Client: A cysteine sits on a helix of my target, YceD from Gammaproteobacteria, beside two phenylalanines of my 67-residue minibinder.

The target sequence is MSYEQLPKKIDPIKFVTLETSLSGTINLEDMTRLSACIEGGDPLVSADLKFYRSRQGFRIIEGSCRAQVNLLCQRCLEPTAVPLEAKIALVIVSDDERAKKLPKQYDALILQETPISLAEMVEEELLLCLPSVPRHSDEQCNASMSDYEDSEAVEVTKPNPFDVLSTLKKE

The starting binder is RYFYEFDYLGFTVTVYRRRRGGSIYYFLFIYAKKDGKKSFVRFFRVESDDEAAAILRALNYIDALLQ

The two are predicted to dock like this:
């Protein structure tokens, strides 16, 4: 199975008008917020999206995306593979006031300008899927490394911030 | 789509808000500046309908780093 690499920028309104379907891959490295939060992963994120207008006139983006990322297990501090699958069901709206009025089954995409980054749009759906406390299952966790539970740590921790702090001087 | 950022004690906090399934989630990205570049420090996803309470999570984290 192979997928074409999807465009980096899209015009969602134009895609709705054309009833576009996208099926392919997005580079994980283009998802800079998600990439900062993980310990690497499969460099290709797969996505299947349809752009259409509902009978009620809503402009809809619907589909799914799948990523394979590595997160630090919060029990043993070794990487654990975490599959992410986001179900995407977005209604394109122009502002937050219209987003507030949508029925609960819909999520809003607030579109202020076009074109937009496809990677950034999909990235936000994946950020909602990140586990709060990533862990191996008990069977998969290295028991020799894990005598403690540290569930109060942040969702993802990066290198020691004190090295960075030594250079800051203003607020 | 809701986005803003602010500086706090030498860090930049970038804030996004998402509505999903009747809930409100805040994405809080914390960066430190070094030589004109931002370096990622921490990410929080906080479910809250009180924006100030959600942001306080990031501010408390930064306060604790500076102890």
């Amino acid at each position: 199975m192979s997928y074409e690499q999807l465009p980096k920028k899209i015009d969602p309104i134009k895609f709705v008008t054309l009833e576009t379907s996208l099926s392919g891959t997005i580079n994980l490295e283009d998802m800079t917020r998600l990439s900062a939060c993980i310990e690497g992963g499969d460099p290709l994120v797969s996505a299947d999206l349809k752009f259409y207008r509902s009978r009620q006139g809503f402009r809809i983006i619907e589909g799914s995306c799948r990523a394979q990322v590595n997160l630090l297990c919060q029990r043993c501090l070794e990487p654990t593979a975490v599959p992410l699958e986001a179900k995407i069901a977005l209604v394109i709206v122009s502002d937050d006031e219209r987003a507030k009025k949508l029925p609960k089954q819909y999520d809003a995409l607030i579109l202020q300008e076009t074109p937009i980054s496809l990677a950034e749009m999909v990235e936000e759906e994946l950020l909602l899927c990140l586990p709060s406390v990533p862990r191996h299952s008990d069977e998969q966790c290295n028991a020799s490394m894990s005598d403690y539970e540290d569930s109060e740590a942040v969702e993802v921790t990066k290198p020691n911030p004190f090295d960075v702090l030594s250079t800051l001087k203003k607020e | 789509r809701y986005f803003y950022e602010f500086d706090y004690l030498g860090f930049t906090v970038t804030v996004y808000r998402r509505r999903r399934g009747g809930s409100i989630y805040y994405f809080l990205f914390i960066y430190a500046k070094k030589d004109g570049k931002k370096s990622f420090v921490r990410f929080f996803r906080v479910e809250s309908d009180d924006e100030a309470a959600a942001i306080l999570r990031a501010l408390n984290y930064i306060d604790a780093l500076l102890q």

Consultant: That cysteine is the target's C37. Nearby are its L127, L128 and L130, and the acidic E124 and E125. Your binder meets this surface mainly with its strands. All the structures and effects here are computed predictions, not measurements.

Client: What do R18V and F43R do together, on binder strands 2 and 4?

Consultant: That variant is predicted to bind worse than the start. Binder R18 forms salt bridges with target E124 and E125, whereas valine only rests against L128. Binder F43 covers target C37, L127 and L130, and arginine keeps just L130. The binder shifts and its R1 gains polar contacts, apparently too little to compensate. Either substitution could be responsible.

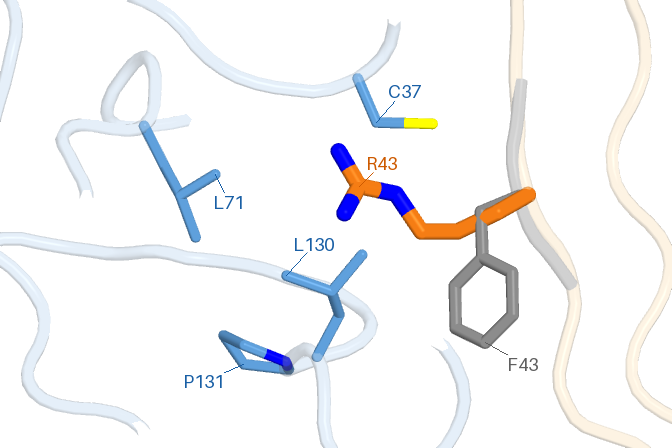
F43R near target C37 and L130, with the old binder overlaid on the new pose, the old side chain gray, the new one orange and target residues blue. Dashes in these pictures mark polar contacts in a single prediction; the description keeps to bonds found in a majority of the models.

Client: And R19D, on strand 2?

Consultant: Computed binding goes down. Binder R19 pairs with target D96, although it also lies against the positive K100. Aspartate gives up that salt bridge and puts a negative charge near D96, so repulsion is a likely cause.

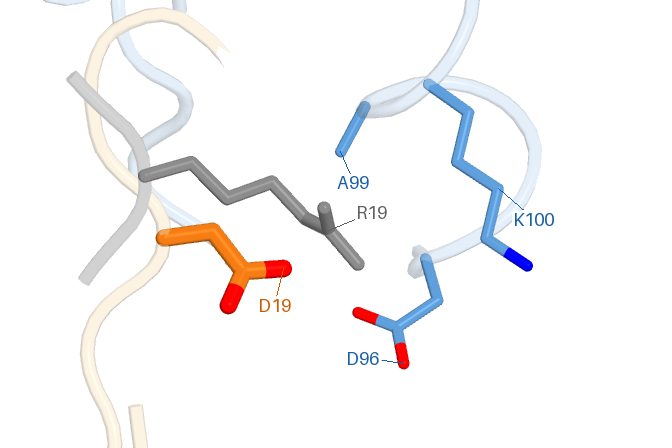
R19D with target D96, A99 and K100.

Client: How about Y16W with R45H, on strands 2 and 4?

Consultant: The pair scores below the start. Binder Y16 leans on target R33, which tryptophan only grazes. Binder R45 hydrogen-bonds to the backbone of target L127 and L130, and the shorter histidine makes neither bond. Both positions lose contact, so the cost can't be assigned to one.

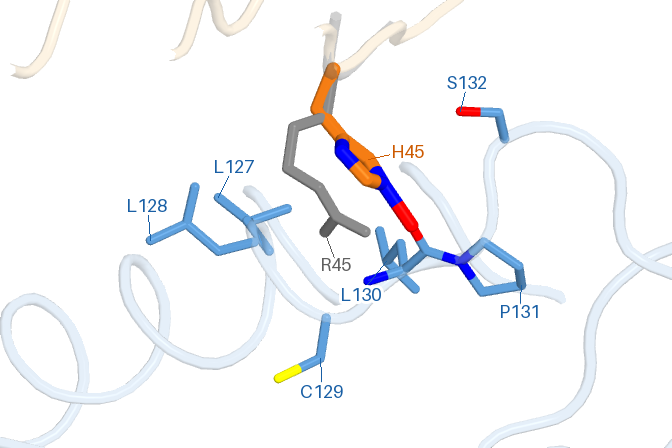
R45H with target residues L127 to S132, the old binder overlaid on the new pose.

Client: What if L9D, in a loop, accompanies R19Q?

Consultant: Together they are predicted to destabilize the complex. Binder position 9 has no lasting target contact before or after. Glutamine at 19 loses the salt bridge to target D96 and merely brushes D107. That may matter, but so might the new charge in the binder's loop.

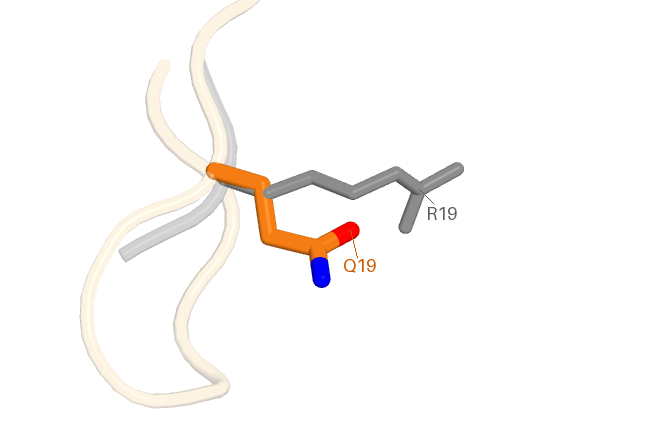
R19Q, with the old binder overlaid on the new pose and no target residue close enough to draw.

Client: And R19M with L65A, in the binder's helix?

Consultant: Computed binding is about unchanged. Methionine also gives up target D96, making only faint contact with A99 and D107. Alanine drops binder L65's light touch on target F162 and L165. The salt bridge from position 19 therefore looks dispensable, at least in this combination.

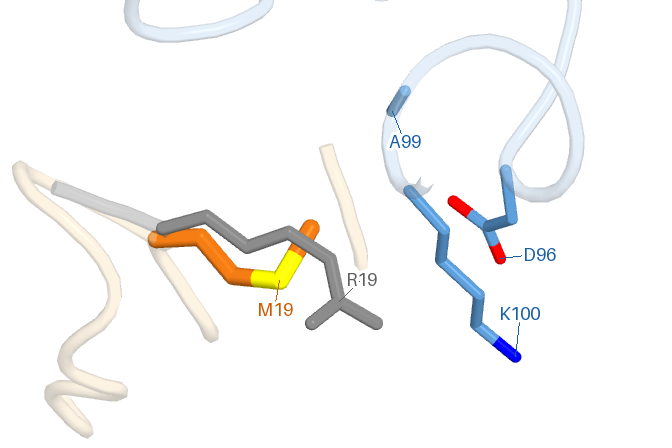
R19M with target D96, A99 and K100.

Client: What happens with A32K, on strand 3?

Consultant: It scores about level with the start, which remains the best design so far. Binder A32 touches target V164, while lysine finds no steady partner as the binder shifts. That small contact seems to contribute little.

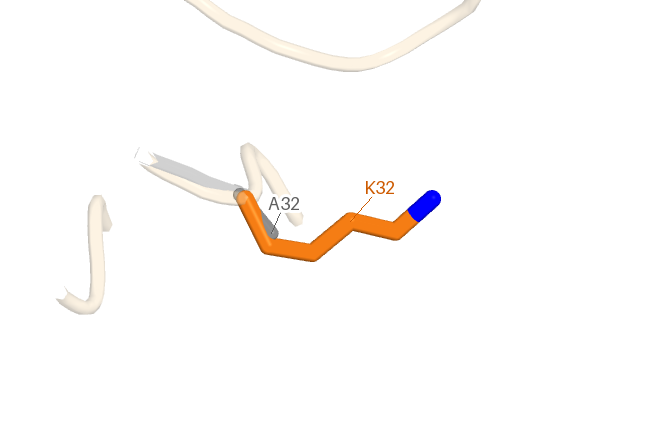
A32K, with the old binder overlaid on the new pose and no target residue close enough to draw.

Client: What about F43E alone?

Consultant: It is predicted to bind far worse. The binder can't be placed reliably, so its new contacts are uncertain. Phenylalanine covers the nonpolar patch of target C37, L127 and L130, and a carboxylate there would presumably have to shed water with little in return.

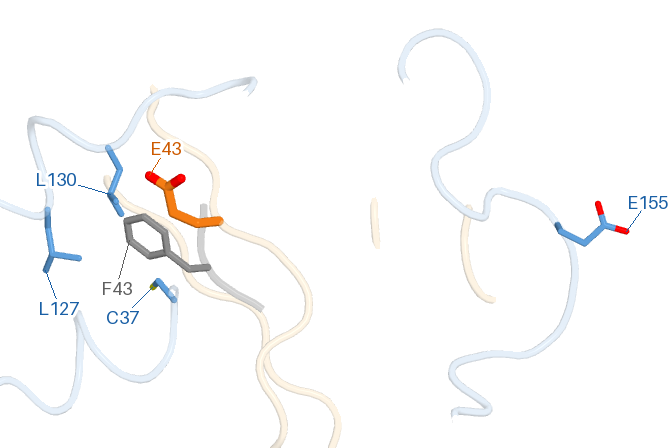
F43E with target C37, L127 and L130.

Client: And F43Y with R17L, on strands 4 and 2?

Consultant: This variant scores below the start. Tyrosine keeps the contacts with target C37, L127 and L130, while leucine loses binder R17's salt bridge to target D96 and gains no partner. The lost bridge is a plausible cause, though the added hydroxyl could also carry a cost.

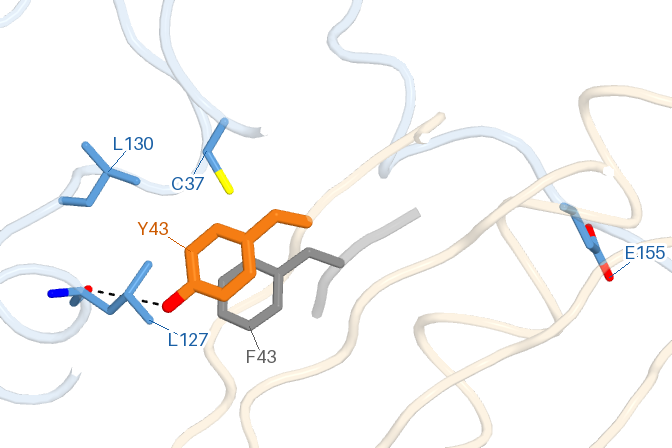
F43Y with target C37, L127 and L130.

Client: How does R45K fare?

Consultant: Computed binding falls. Lysine still hydrogen-bonds to the backbone of target L127 and L130, and adds a bond to L128, so the contacts don't explain the drop. Perhaps arginine's broad, flat guanidinium group offers better geometry.

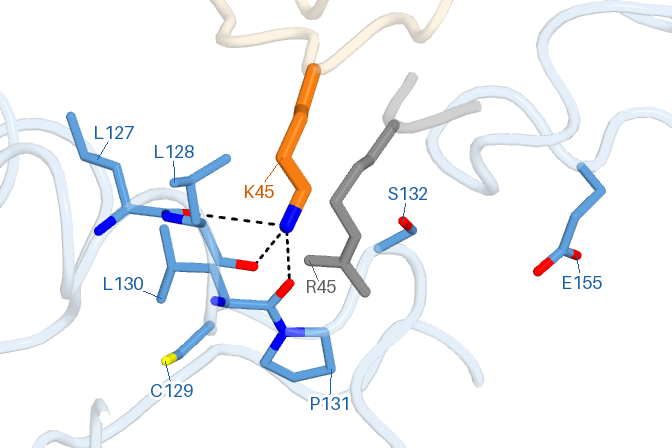
R45K with target residues L127 to S132.

Client: What does Y16F do?

Consultant: It is predicted to bind about as well as the start. The ring stays against target R33 and also reaches E124 and L127, while binder F27 loses touch with E124 and binder F43 with L127. The tyrosine hydroxyl appears unnecessary.

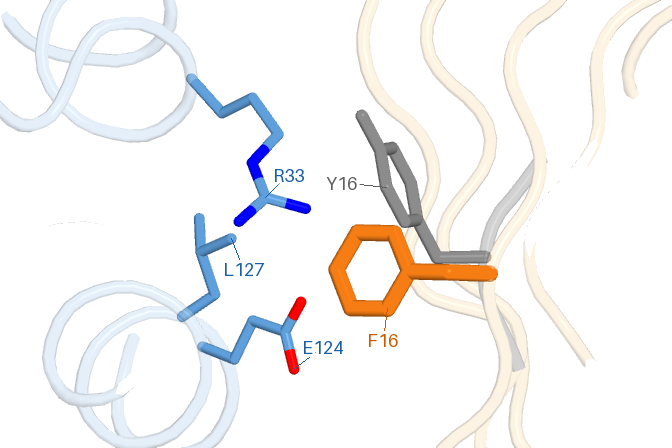
Y16F with target R33, E124 and L127.

Client: And R45M?

Consultant: That substitution is predicted to destabilize the complex. Methionine still lies against target L128, but has no side-chain donor for the backbone hydrogen bonds. Taken with the lysine result, this suggests that neither length nor positive charge alone replaces arginine.

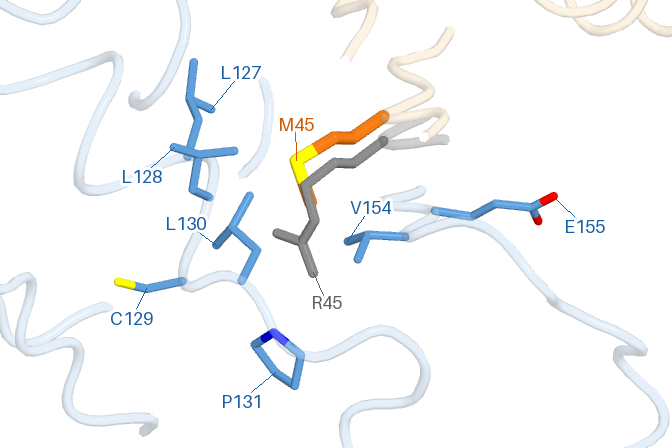
R45M with target L127, L128 and L130.

Client: What about R42T, also on strand 4?

Consultant: It scores below the start. Neither residue has a persistent target contact. Binder F27 loses target E124 and binder F43 loses L127, but that also happens with Y16F at no evident cost, so the contacts leave this result unexplained.

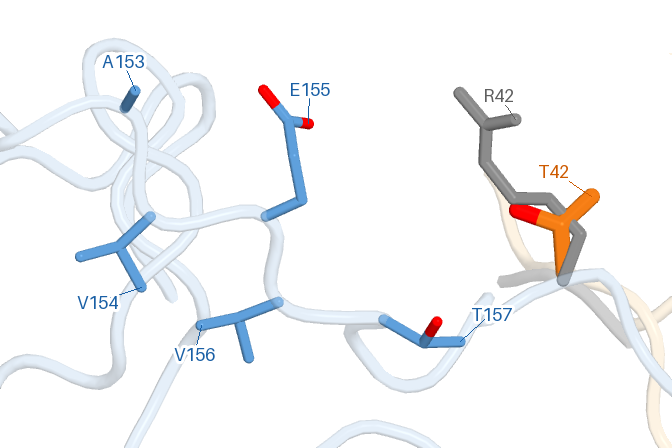
R42T with target residues A153 to T157.

Client: How about R20H, on strand 2?

Consultant: Computed binding goes up, making this the best design so far. Binder R20 forms salt bridges with target D107 and E125 and lies against L128. Histidine gives up the bridges but hydrogen-bonds to D107 and stays against both D107 and L128. The binder shifts, and its Y25 leaves L128. A compact ring may fit this partly polar, partly greasy spot more neatly than a long, flexible chain.

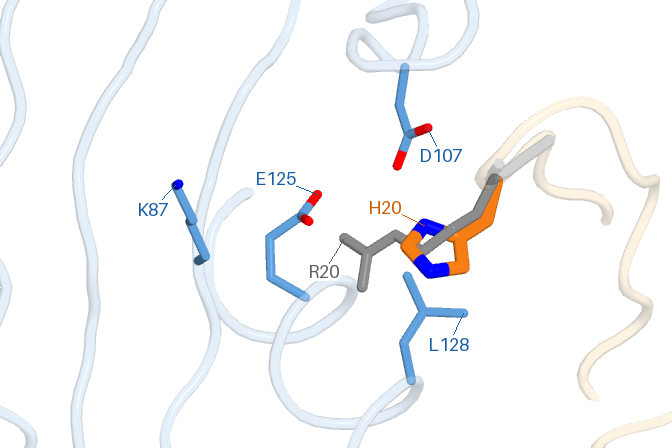
R20H with target D107, E125 and L128.

Client: Keeping H20, what do R19Y and F27L do, on strands 2 and 3?

Consultant: They are predicted to stabilize the complex further, and both carry forward. Tyrosine trades binder R19's salt bridge for a hydrogen bond to target D96, and removes a positive charge from beside K100. It nestles against target A99, K100, A108 and I110, and its backbone bonds to that of A108, on a target strand.

Leucine at 27 keeps target L127 but gives up E124 and L128. In the shifted pose, binder R18 and Y25 reach L128, R18 loses a salt bridge to D107, and binder R1 gains a backbone bond to target I110. The tyrosine's contacts are suggestive, but neither substitution is tested alone.

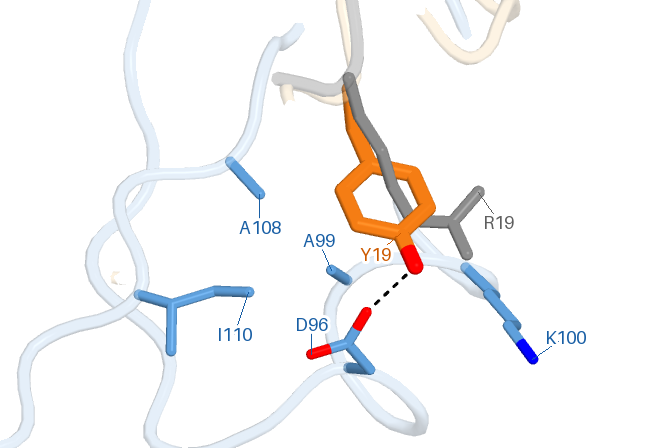
R19Y with target D96, A99, K100, A108 and I110.

Client: From there, what about R18Q with F29L, on strands 2 and 3?

Consultant: The variant scores far below the best design so far. It has no dependable placement, so I can only describe what is at stake. Glutamine lacks the charge for binder R18's salt bridges to target E124 and E125, and leucine removes the ring with which binder F29 spans target R33, C37 and L127. Either change, or both, could account for it.

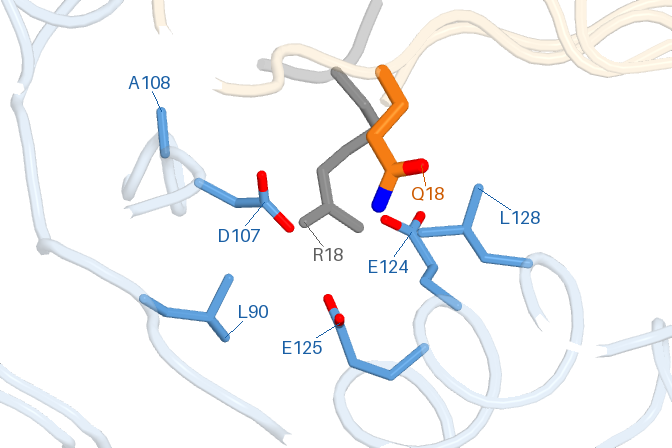
R18Q with target D107, E124, E125 and L128.

Client: And V46I on strand 4, with Y61F in the helix?

Consultant: Computed binding stays about the same, and they aren't kept. Neither binder position holds a steady target contact before or after. The pose shifts and binder L27 slips off target L127, without an evident penalty.

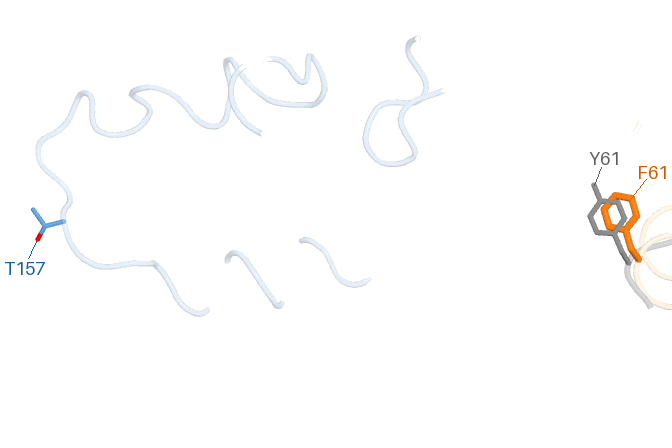
Y61F with target T157.

Client: What does F43I do?

Consultant: It is predicted to bind far worse than the best design so far. Isoleucine only skims target L127, losing C37 and L130. The binder shifts, its R1 loses the backbone bond to target I110, its R18 loses E124, and its Y25 loses L128. Being hydrophobic is apparently not enough here, and the ring's reach and flat shape probably help seat the whole sheet.

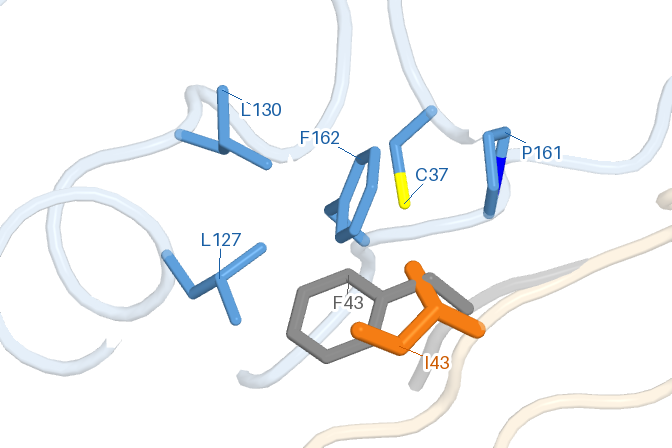
F43I with target C37, L127 and L130.

Client: Which design comes out best overall?

Consultant: The one carrying R19Y, R20H and F27L. It is predicted to bind far better than the start, and its modelled interface is a confident one.

Its sequence is RYFYEFDYLGFTVTVYRRYHGGSIYYLLFIYAKKDGKKSFVRFFRVESDDEAAAILRALNYIDALLQ

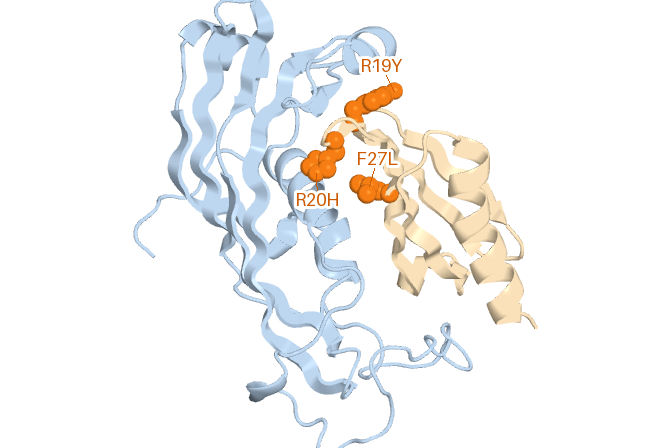
The whole final complex, with the target pale blue, the binder pale orange and the side chains that differ from the start as orange spheres.

Client: So what does this target want from a binder?

Consultant: The predictions favor aromatic cover for the patch around target C37, L127 and L130. The clearest case is phenylalanine at binder 43, with F29 and F40 alongside. They also favor arginine at binder 45 for the target backbone from L127 to L130, and histidine at binder 20 between target D107 and L128.

From paired substitutions, and so less certainly, they favor tyrosine at binder 19 against target D96, K100 and A108, together with leucine at 27. The same caution applies to keeping arginines at binder 17 and 18, facing target D96 and the E124 and E125 pair. Binder 16 accepts tyrosine or phenylalanine against target R33.

They argue against acidic residues at binder 19 or 43, isoleucine at 43, lysine or methionine at 45, and threonine at 42. Even a swap that keeps the charge or the hydrophobicity can lower computed binding, so the shape of each side chain appears to matter too.